Researcher: The target is a protein annotated as a nuclear pore complex subunit from Cytophagales, perhaps only one domain of it. I have its sequence and the starting VH and VL, with residues counted sequentially along each chain rather than in an antibody scheme.
Target: MYTAKGTESSPEIHLDFQKGLFRISGKSIPENPWEVYQPILDHLAEYQKAPISDTILEIELEFFNTSSSKMLLDIINELEKIHAANKSNVLIKWMYNDEDMMEVGEDFKYLLSVPFELINVS
Starting design: VH: QVQLQQSDAELVKPGASVKISCKASGYTFTSHHMHWAKQKPEQGLEWIGYINPEDGKTKYNEKFKGKATLTADKSSSTAYMQLNSLTSEDSAVYFCKRDGRPHWGQGTTLTVSS VL: DIQMTQSPASLSVSVGETVTITCRASENIDIFLAWYQQKQGKSPQLLVYATDYLADGVPSRFSGSGSGTQYSLKINSLQSEDFGSYYCQHFLNLIDTFGGGTRLEIK

The predicted pose of the binder on its target:
Amino acid sequence: MYTAKGTESSPEIHLDFQKGLFRISGKSIPENPWEVYQPILDHLAEYQKAPISDTILEIELEFFNTSSSKMLLDIINELEKIHAANKSNVLIKWMYNDEDMMEVGEDFKYLLSVPFELINVS
Amino acid sequence: QVQLQQSDAELVKPGASVKISCKASGYTFTSHHMHWAKQKPEQGLEWIGYINPEDGKTKYNEKFKGKATLTADKSSSTAYMQLNSLTSEDSAVYFCKRDGRPHWGQGTTLTVSS
Amino acid sequence: DIQMTQSPASLSVSVGETVTITCRASENIDIFLAWYQQKQGKSPQLLVYATDYLADGVPSRFSGSGSGTQYSLKINSLQSEDFGSYYCQHFLNLIDTFGGGTRLEIK
Repeated sequence: MYTAKGTESSPEIHLDFQKGLFRISGKSIPENPWEVYQPILDHLAEYQKAPISDTILEIELEFFNTSSSKMLLDIINELEKIHAANKSNVLIKWMYNDEDMMEVGEDFKYLLSVPFELINVS
Repeated sequence: QVQLQQSDAELVKPGASVKISCKASGYTFTSHHMHWAKQKPEQGLEWIGYINPEDGKTKYNEKFKGKATLTADKSSSTAYMQLNSLTSEDSAVYFCKRDGRPHWGQGTTLTVSS
Repeated sequence: DIQMTQSPASLSVSVGETVTITCRASENIDIFLAWYQQKQGKSPQLLVYATDYLADGVPSRFSGSGSGTQYSLKINSLQSEDFGSYYCQHFLNLIDTFGGGTRLEIK
């Protein structure tokens, strides 16, 4: 299991490899996005070798910047590869509480072929 | 396999209307927006608008408001574009395109001729 | 409204050459840029999504790059099947914006 505590500029992260449940929440405007997100990519590199049968990534961000966009897409793309290889049933849950974040979720869904649900949590 | 099958080419007179269809298969029709684009000979692609088949919401390029009307039929998994008050400027190939990892229809050629 | 300026408009090259096509946005467009190939009489086919990800089945001689307002498609060691038209595409709030296109012709 990997966890990171959220701050005003970096998200809370929870990776439960035993349950296949991954969660990124809060705010993401880090000065150094690599420090925040690279640990997730490193853990996914190990996870993809023997993933659990069902994998869920929950994203519930209030706000994030362009550098976080790229890192989030890199993370989702690694999961998309696992899904395409039939190693796990992957689902991305984009959780939003306002219209702006819903539209951002639609833009991400537009880019991807992995199962991707938009969920109103207001 | 995702497939978008468009209706056949149309030859119509100025002032008429035409309705072009785009039948979707290989995915859940309501899970993705359907877009439409126009391409005149030897010209680029021009976005017309989209429809969300789930709730029927549309958005149009301002240039095509009043010209195009987008609809979708969930029961037949088919999107439609109606073009009104046709002129020679509307002669083009029209494509439907699903969002997400995009897939395109084969195109429908519209010729407006007296 | 975001404007996409694609260059060059046309290019005459030989098989085996390396080409670069560029697309400039009027403002920062983040990662949301795609590249399409279109053969005459056919619909566009996705080559690259999200700036630099190759679509499934696309040969590795194609690559995308860029950030901010400047984006490029590179074709290494051009093959005879690569001739045709190329378009960049950006989207924001589900609005598609296409570049003007580049016609790639055999010299």
How does this antibody sit on the target?

Modeller: It sits across a helical surface and the short loop after it. VL CDR-L1 and CDR-L2 cover target Thr66 to Asn77: VL Ile31 lies against Ser69, Lys70 and Leu73, VL Asp52 forms a salt bridge with Lys70, and VL Tyr53 hydrogen-bonds Asp74. CDR-L3 and CDR-H3 meet around target Asp107, Tyr110 and Leu111, and VH Arg101 pairs with target Glu80. These structures are all modelled, and any effect on binding is computed from them, not measured.

Researcher: Start with CDR-L1, VL Ile31→Leu. The two side chains are both hydrophobic and equal in size.

Modeller: Ile31 packs against target Ser69, Lys70 and Leu73. This variant is inferior by the score, so the parent stays as it is. The model doesn't place Leu31 reliably, so its contacts can't explain the drop. The side chains differ only in where they branch, so shape may matter here.

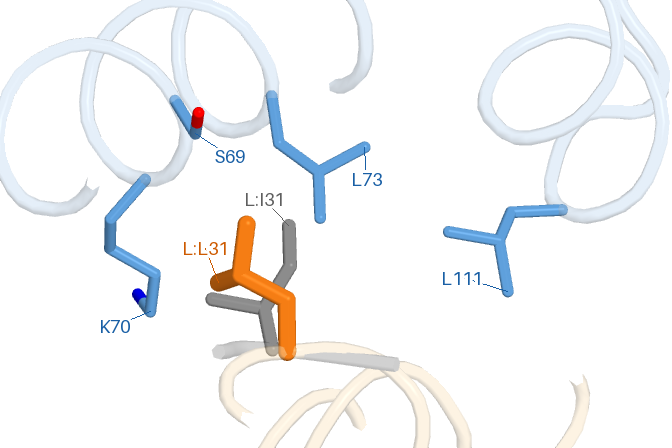
VL Ile31→Leu, with the old side chain in gray, the new one in orange and target Ser69, Lys70, Leu73 and Leu111 in blue. Each close-up shows one of several predicted models, with close polar atoms joined by dashes; the description keeps to bonds found in a majority of the models.

Researcher: Now a pair: VH Glu54→Ser in CDR-H2 and VL Asn28→Leu in CDR-L1. What do the old residues touch?

Modeller: Neither has a lasting contact with the target. Even so, the pair is predicted to boost binding, and it becomes the parent. Ser54 and Leu28 don't touch the target either. The one new contact is elsewhere, where VL Tyr49 now rests on target Leu111. The contacts don't explain the gain, and nothing separates the two substitutions.

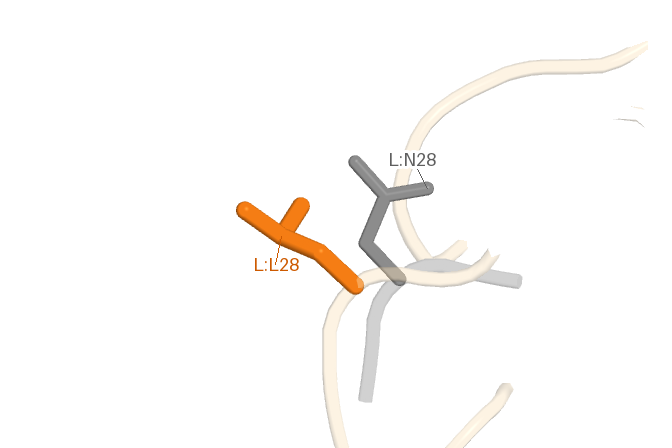
VL Asn28→Leu, with no target residue close enough to be drawn.

Researcher: In CDR-L2, take VL Tyr53→Arg. That puts a positive charge near target Asp74.

Modeller: Tyr53 lies on target Leu73 and Asn77 and hydrogen-bonds Asp74. With Arg, computed binding is essentially unchanged, and the parent is kept. Arg53 gains a salt bridge with Asp74 and hydrogen bonds to Asn77 and the backbone of Lys70, while still packing on Leu73. But VL Asp52 loses its salt bridge with target Lys70, and VL Ile31 loses Leu73. The gains and losses probably offset each other.

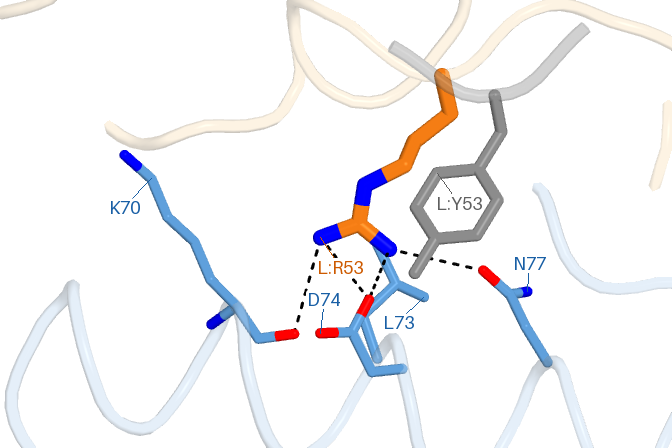
VL Tyr53→Arg beside target Lys70, Leu73, Asp74 and Asn77.

Researcher: Next is CDR-H1, VH Ser31→Thr, which adds one methyl group.

Modeller: In the current parent, Ser31 only grazes target Lys109. The Thr variant is superior by the score and becomes the parent. The backbone of Thr31 now hydrogen-bonds Lys109. Since the side chain doesn't make that bond, the added methyl can help it only indirectly, if at all.

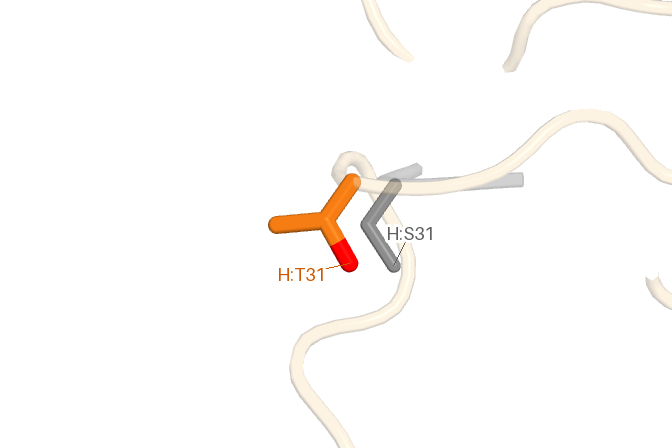
VH Ser31→Thr, with no target residue close enough to be drawn.

Researcher: And its neighbour, VH His32→Tyr?

Modeller: His32 has no stable contact with the target. Computed binding goes up with Tyr, and this variant is the new parent. Tyr32 packs against target Lys109, probably because its larger aromatic side chain offers more surface. The hydrogen bond from VL Asp30 to target Ser69 disappears, evidently without cancelling the gain.

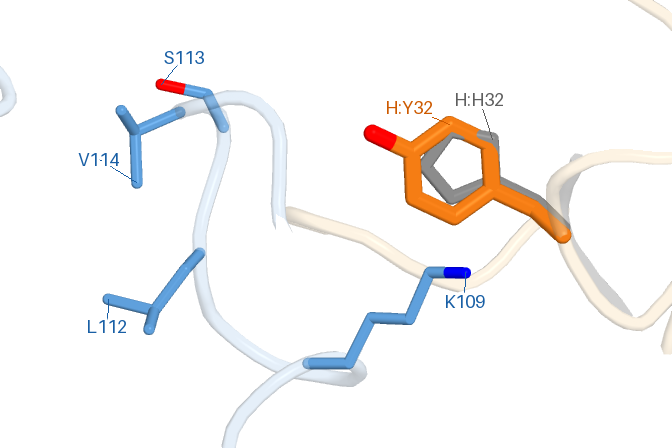
VH His32→Tyr near target Lys109, Leu112, Ser113 and Val114.

Researcher: In CDR-L3, VL Asp96→Ser swaps an acid for a small neutral polar residue.

Modeller: Asp96 hydrogen-bonds target Tyr110 and packs against it. The substitution is predicted to diminish binding severely, so the parent doesn't change. Ser96 makes no dependable contact, perhaps because it is smaller and uncharged. The damage spreads around it: VH Arg101 loses its backbone pairing with Tyr110, VL Phe91 leaves Leu111, and VL Leu94 leaves Tyr110. New contacts from VH His35 to Tyr110 and from VL Asp30 to Thr66 and Ser69 don't make up for it.

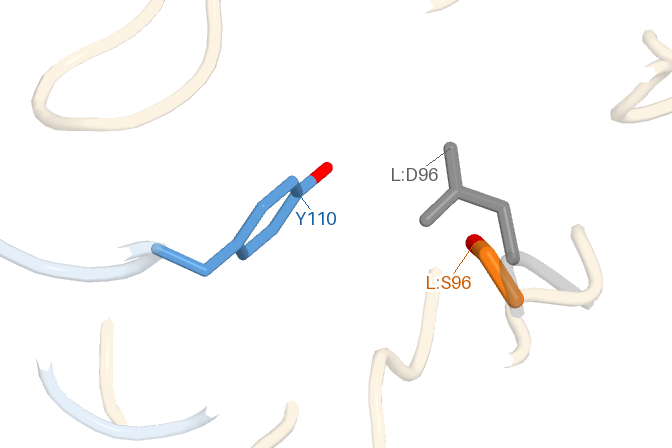
VL Asp96→Ser beside target Tyr110.

Researcher: Then CDR-H3, VH Pro102→Leu, trading a rigid residue for a flexible hydrophobic one.

Modeller: Pro102 has only a marginal contact with target Tyr110. The Leu variant is inferior by the score, and the parent remains. Leu102 has no steady contact, and VL Tyr53 loses a hydrogen bond to target Lys70. Those are small changes, and they don't clearly account for the result; losing proline's rigidity is one possibility.

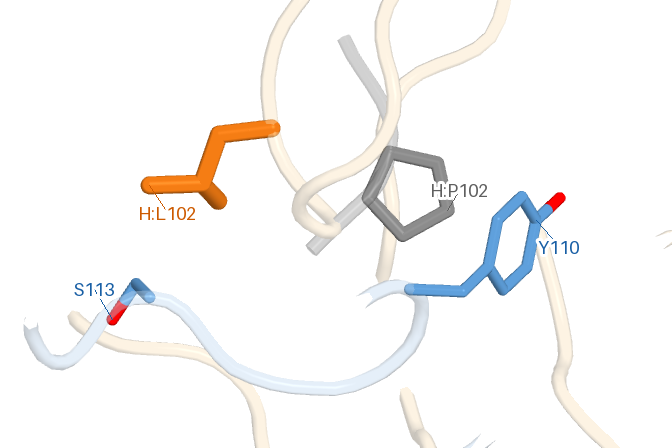
VH Pro102→Leu near target Tyr110 and Ser113.

Researcher: Back in CDR-L3, VL Phe91→Leu gives up an aromatic ring but stays hydrophobic.

Modeller: Phe91 packs on target Asp107, Tyr110 and Leu111. Computed binding goes up with Leu, which joins the parent. Leu91 covers the same three residues, so this spot seems to need a hydrophobic side chain but not a ring. VH Pro102 now packs on Tyr110 and VL Asp30 regains Ser69, while VL Gln89 loses its hydrogen bond to Tyr110.

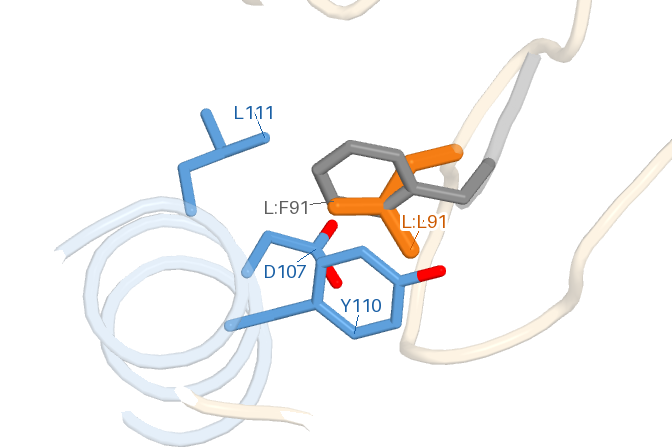
VL Phe91→Leu against target Asp107, Tyr110 and Leu111.

Researcher: What about VL Asp52→Glu in CDR-L2? The charge stays, on a longer side chain.

Modeller: Asp52 forms a salt bridge with target Lys70. The Glu variant scores level with the parent, which is retained. Glu52 keeps the salt bridge but brings its negative charge near target Asp74, which may offset any benefit of the extra reach.

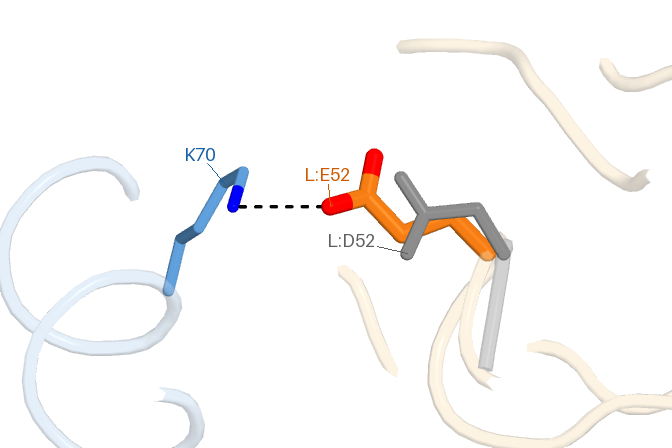
VL Asp52→Glu beside target Lys70.

Researcher: Another pair, both in VL: Tyr49→Phe in the framework and Leu92→Lys in CDR-L3.

Modeller: Tyr49 hydrogen-bonds target Asn77 and packs on Leu111, while Leu92 just brushes Asp107. Together the substitutions are predicted to diminish binding by a wide margin, and the parent holds. Phe49 has only weak contact with Asn77 and Leu111, and Lys92 touches Asp107 no better than Leu did. VL Asn93 also loses target Glu103, despite new contacts from VL Ile31 to Phe108 and VL Gln89 to Tyr110. Phe has no hydroxyl to bond Asn77, which may contribute, but the pair can't be split.

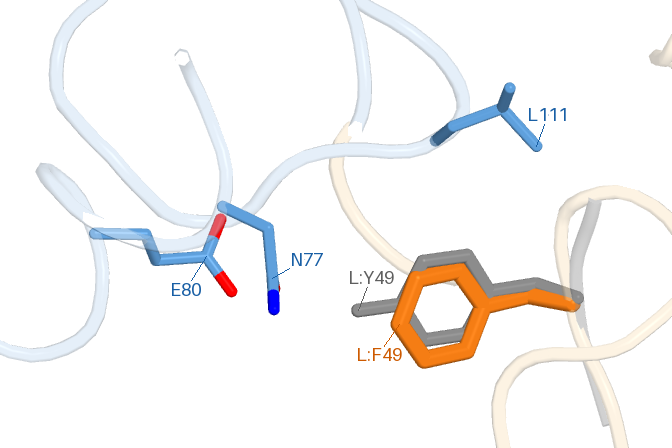
VL Tyr49→Phe near target Asn77, Glu80 and Leu111.

Researcher: Suppose VH Asp99→Ser in CDR-H3 is combined with VL Tyr49→Gly.

Modeller: Asp99 packs on target Tyr110, and Tyr49 has the Asn77 and Leu111 contacts just described. This variant is far inferior by the score, so the parent carries on. Neither new residue is placed with confidence. Both substitutions remove side-chain bulk, and Gly has no side chain to replace Tyr's contacts, but each one's share is unknown.

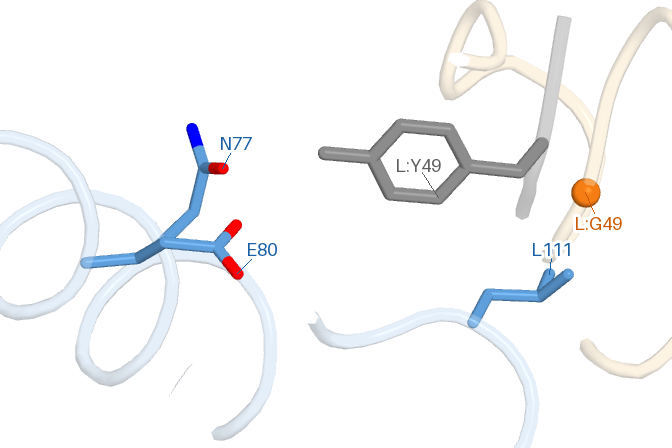
VL Tyr49→Gly near target Asn77, Glu80 and Leu111.

Researcher: Returning to position 91, VL Leu91→Asp puts an acid where Leu now sits.

Modeller: Leu91 packs on target Asp107, Tyr110 and Leu111. Computed binding goes down sharply, and the parent is unchanged. Asp91 makes only slight contact with Asp107 and Leu111. A charged side chain is a poor substitute for a hydrophobic one here, and it also faces a like charge on Asp107. On the VH side, Thr31 and Tyr32 lose Lys109 and Lys97 loses its hydrogen bond to Tyr110. VH His33 gains Tyr110 and VL Ile31 gains Phe108.

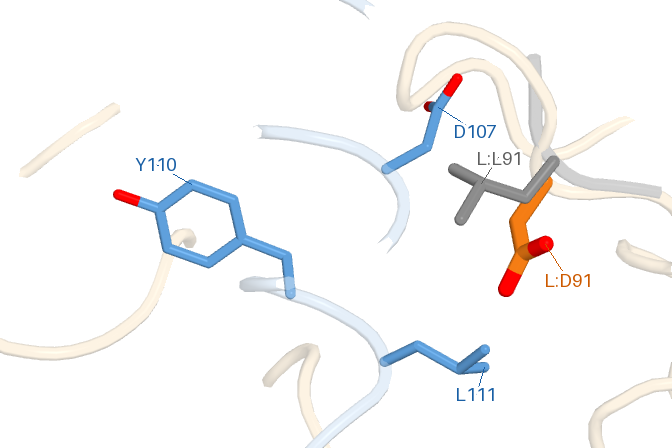
VL Leu91→Asp against target Asp107, Tyr110 and Leu111.

Researcher: In CDR-H3, how does VH Arg101→Tyr look?

Modeller: Arg101 does a lot: a salt bridge with target Glu80, a side-chain hydrogen bond to the backbone of Leu111, backbone pairing with Tyr110 and Leu112, and packing on Ser113. The substitution is predicted to diminish binding heavily, and the parent stands. Tyr101 keeps the Tyr110 pairing and the Ser113 contact but loses the rest. Tyr lacks the positive charge to pair with Glu80, which is the likeliest reason.

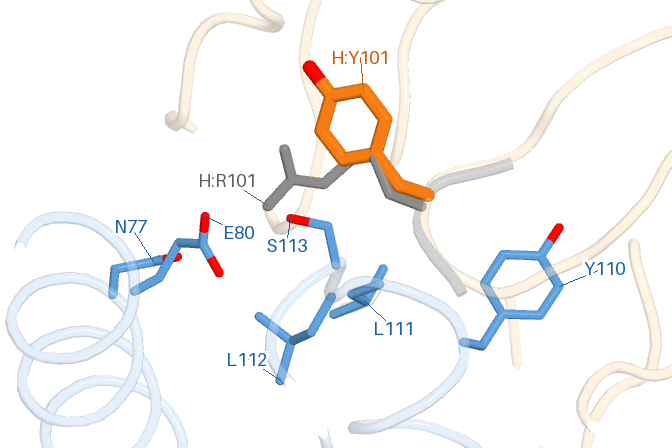
VH Arg101→Tyr among target Asn77, Glu80, Tyr110, Leu111, Leu112 and Ser113.

Researcher: Two larger aromatics in VL, then: Phe32→Trp in CDR-L1 with Leu92→Tyr in CDR-L3.

Modeller: Phe32 packs on target Phe108 and Leu111, and Leu92 has its slight contact with Asp107. The pair is much inferior by the score, so the parent is kept. Neither new side chain has a trustworthy position. Added bulk may be hard to fit, but the contacts can't confirm that or say which substitution matters more.

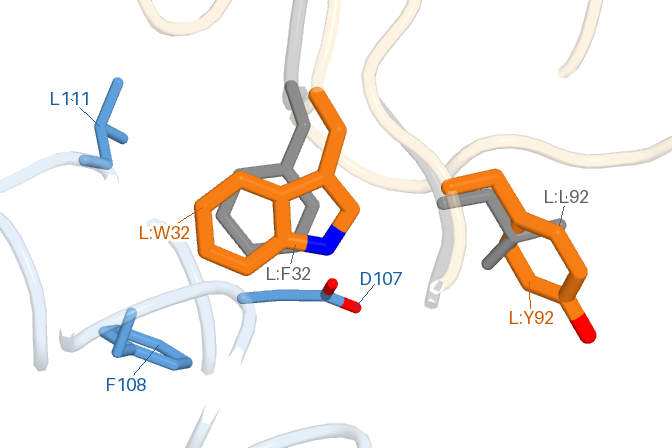
VL Phe32→Trp and Leu92→Tyr near target Asp107, Phe108 and Leu111.

Researcher: Position 49 alone, with an acid: VL Tyr49→Asp?

Modeller: Tyr49 still has its hydrogen bond to target Asn77 and its packing on Leu111. Computed binding falls steeply, and the parent is untouched. Asp49 only skims Leu111 and loses Asn77. A small charged side chain is poorly suited to covering a leucine. VH Thr31 and Tyr32 also lose Lys109, and VH Lys97 loses its bond to Tyr110, while VL Asp30 gains a bond to Thr66 and VL Ile31 gains Phe108.

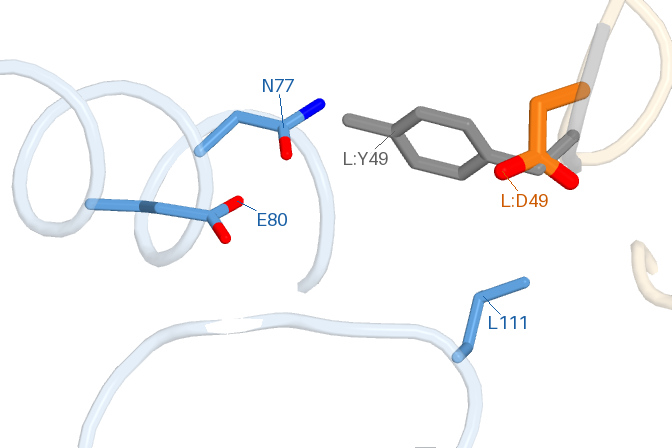
VL Tyr49→Asp near target Asn77, Glu80 and Leu111.

Researcher: And a small hydrophobic residue there, VL Tyr49→Val?

Modeller: The same two contacts are at stake, Asn77 and Leu111. The Val variant is predicted to diminish binding, though less drastically than Asp, and the parent stays. Val49 still packs on Leu111 but can't hydrogen-bond Asn77 through its side chain. That suggests Tyr is useful for both its hydrophobic surface and its polar group.

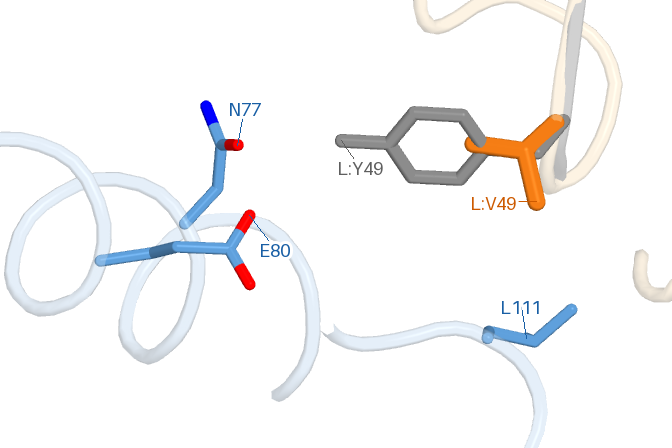
VL Tyr49→Val near target Asn77, Glu80 and Leu111.

Researcher: Which design is the overall best, then?

Modeller: The parent that includes VL Phe91→Leu. It also carries VH Ser31→Thr, His32→Tyr and Glu54→Ser, plus VL Asn28→Leu. Its computed binding is far above the starting design's, and its modelled interface is confident.
Final design: VH: QVQLQQSDAELVKPGASVKISCKASGYTFTTYHMHWAKQKPEQGLEWIGYINPSDGKTKYNEKFKGKATLTADKSSSTAYMQLNSLTSEDSAVYFCKRDGRPHWGQGTTLTVSS VL: DIQMTQSPASLSVSVGETVTITCRASELIDIFLAWYQQKQGKSPQLLVYATDYLADGVPSRFSGSGSGTQYSLKINSLQSEDFGSYYCQHLLNLIDTFGGGTRLEIK

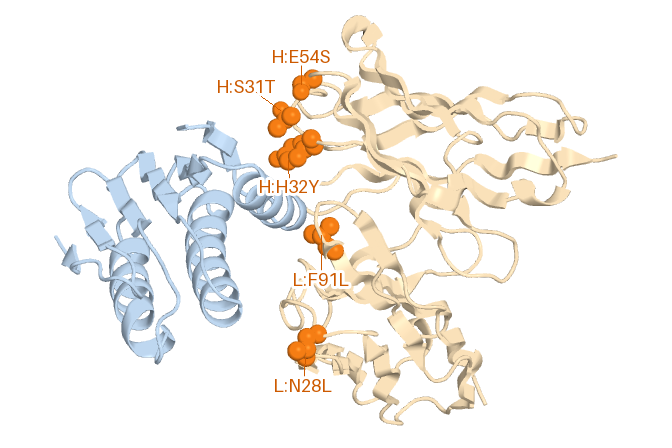
The whole final complex, with the target in pale blue, the binder in pale orange and the side chains that differ from the start as orange spheres.

Researcher: What does this target want from a binder?

Modeller: The predictions favor a hydrophobic centre ringed by well-placed polar and charged groups. Around target Tyr110 and Leu111, they favor a medium-sized hydrophobic residue at VL 91, where Leu beats Phe and Asp fails badly. They favor Tyr at VL 49, since Val and Asp each score worse alone; Phe and Gly also do badly there, but only alongside other substitutions. VL Asp96 suits Tyr110 better than Ser does.

At the charged edges, VH 101 favors Arg, which can pair with target Glu80, and VL 52 accepts either acid opposite Lys70. VL 53 tolerates Tyr or Arg. In CDR-H1, Thr31 and Tyr32 are favored beside Lys109.

Avoid placing an acid at VL 49 or 91, and be wary of swapping VL Ile31 or VH Pro102 for Leu, even though the contacts don't fully explain those losses. VH Asp99 and VL Phe32 and Leu92 remain open questions, because they change only in pairs. So does the source of the gain from VH Ser54 and VL Leu28, which don't touch the target.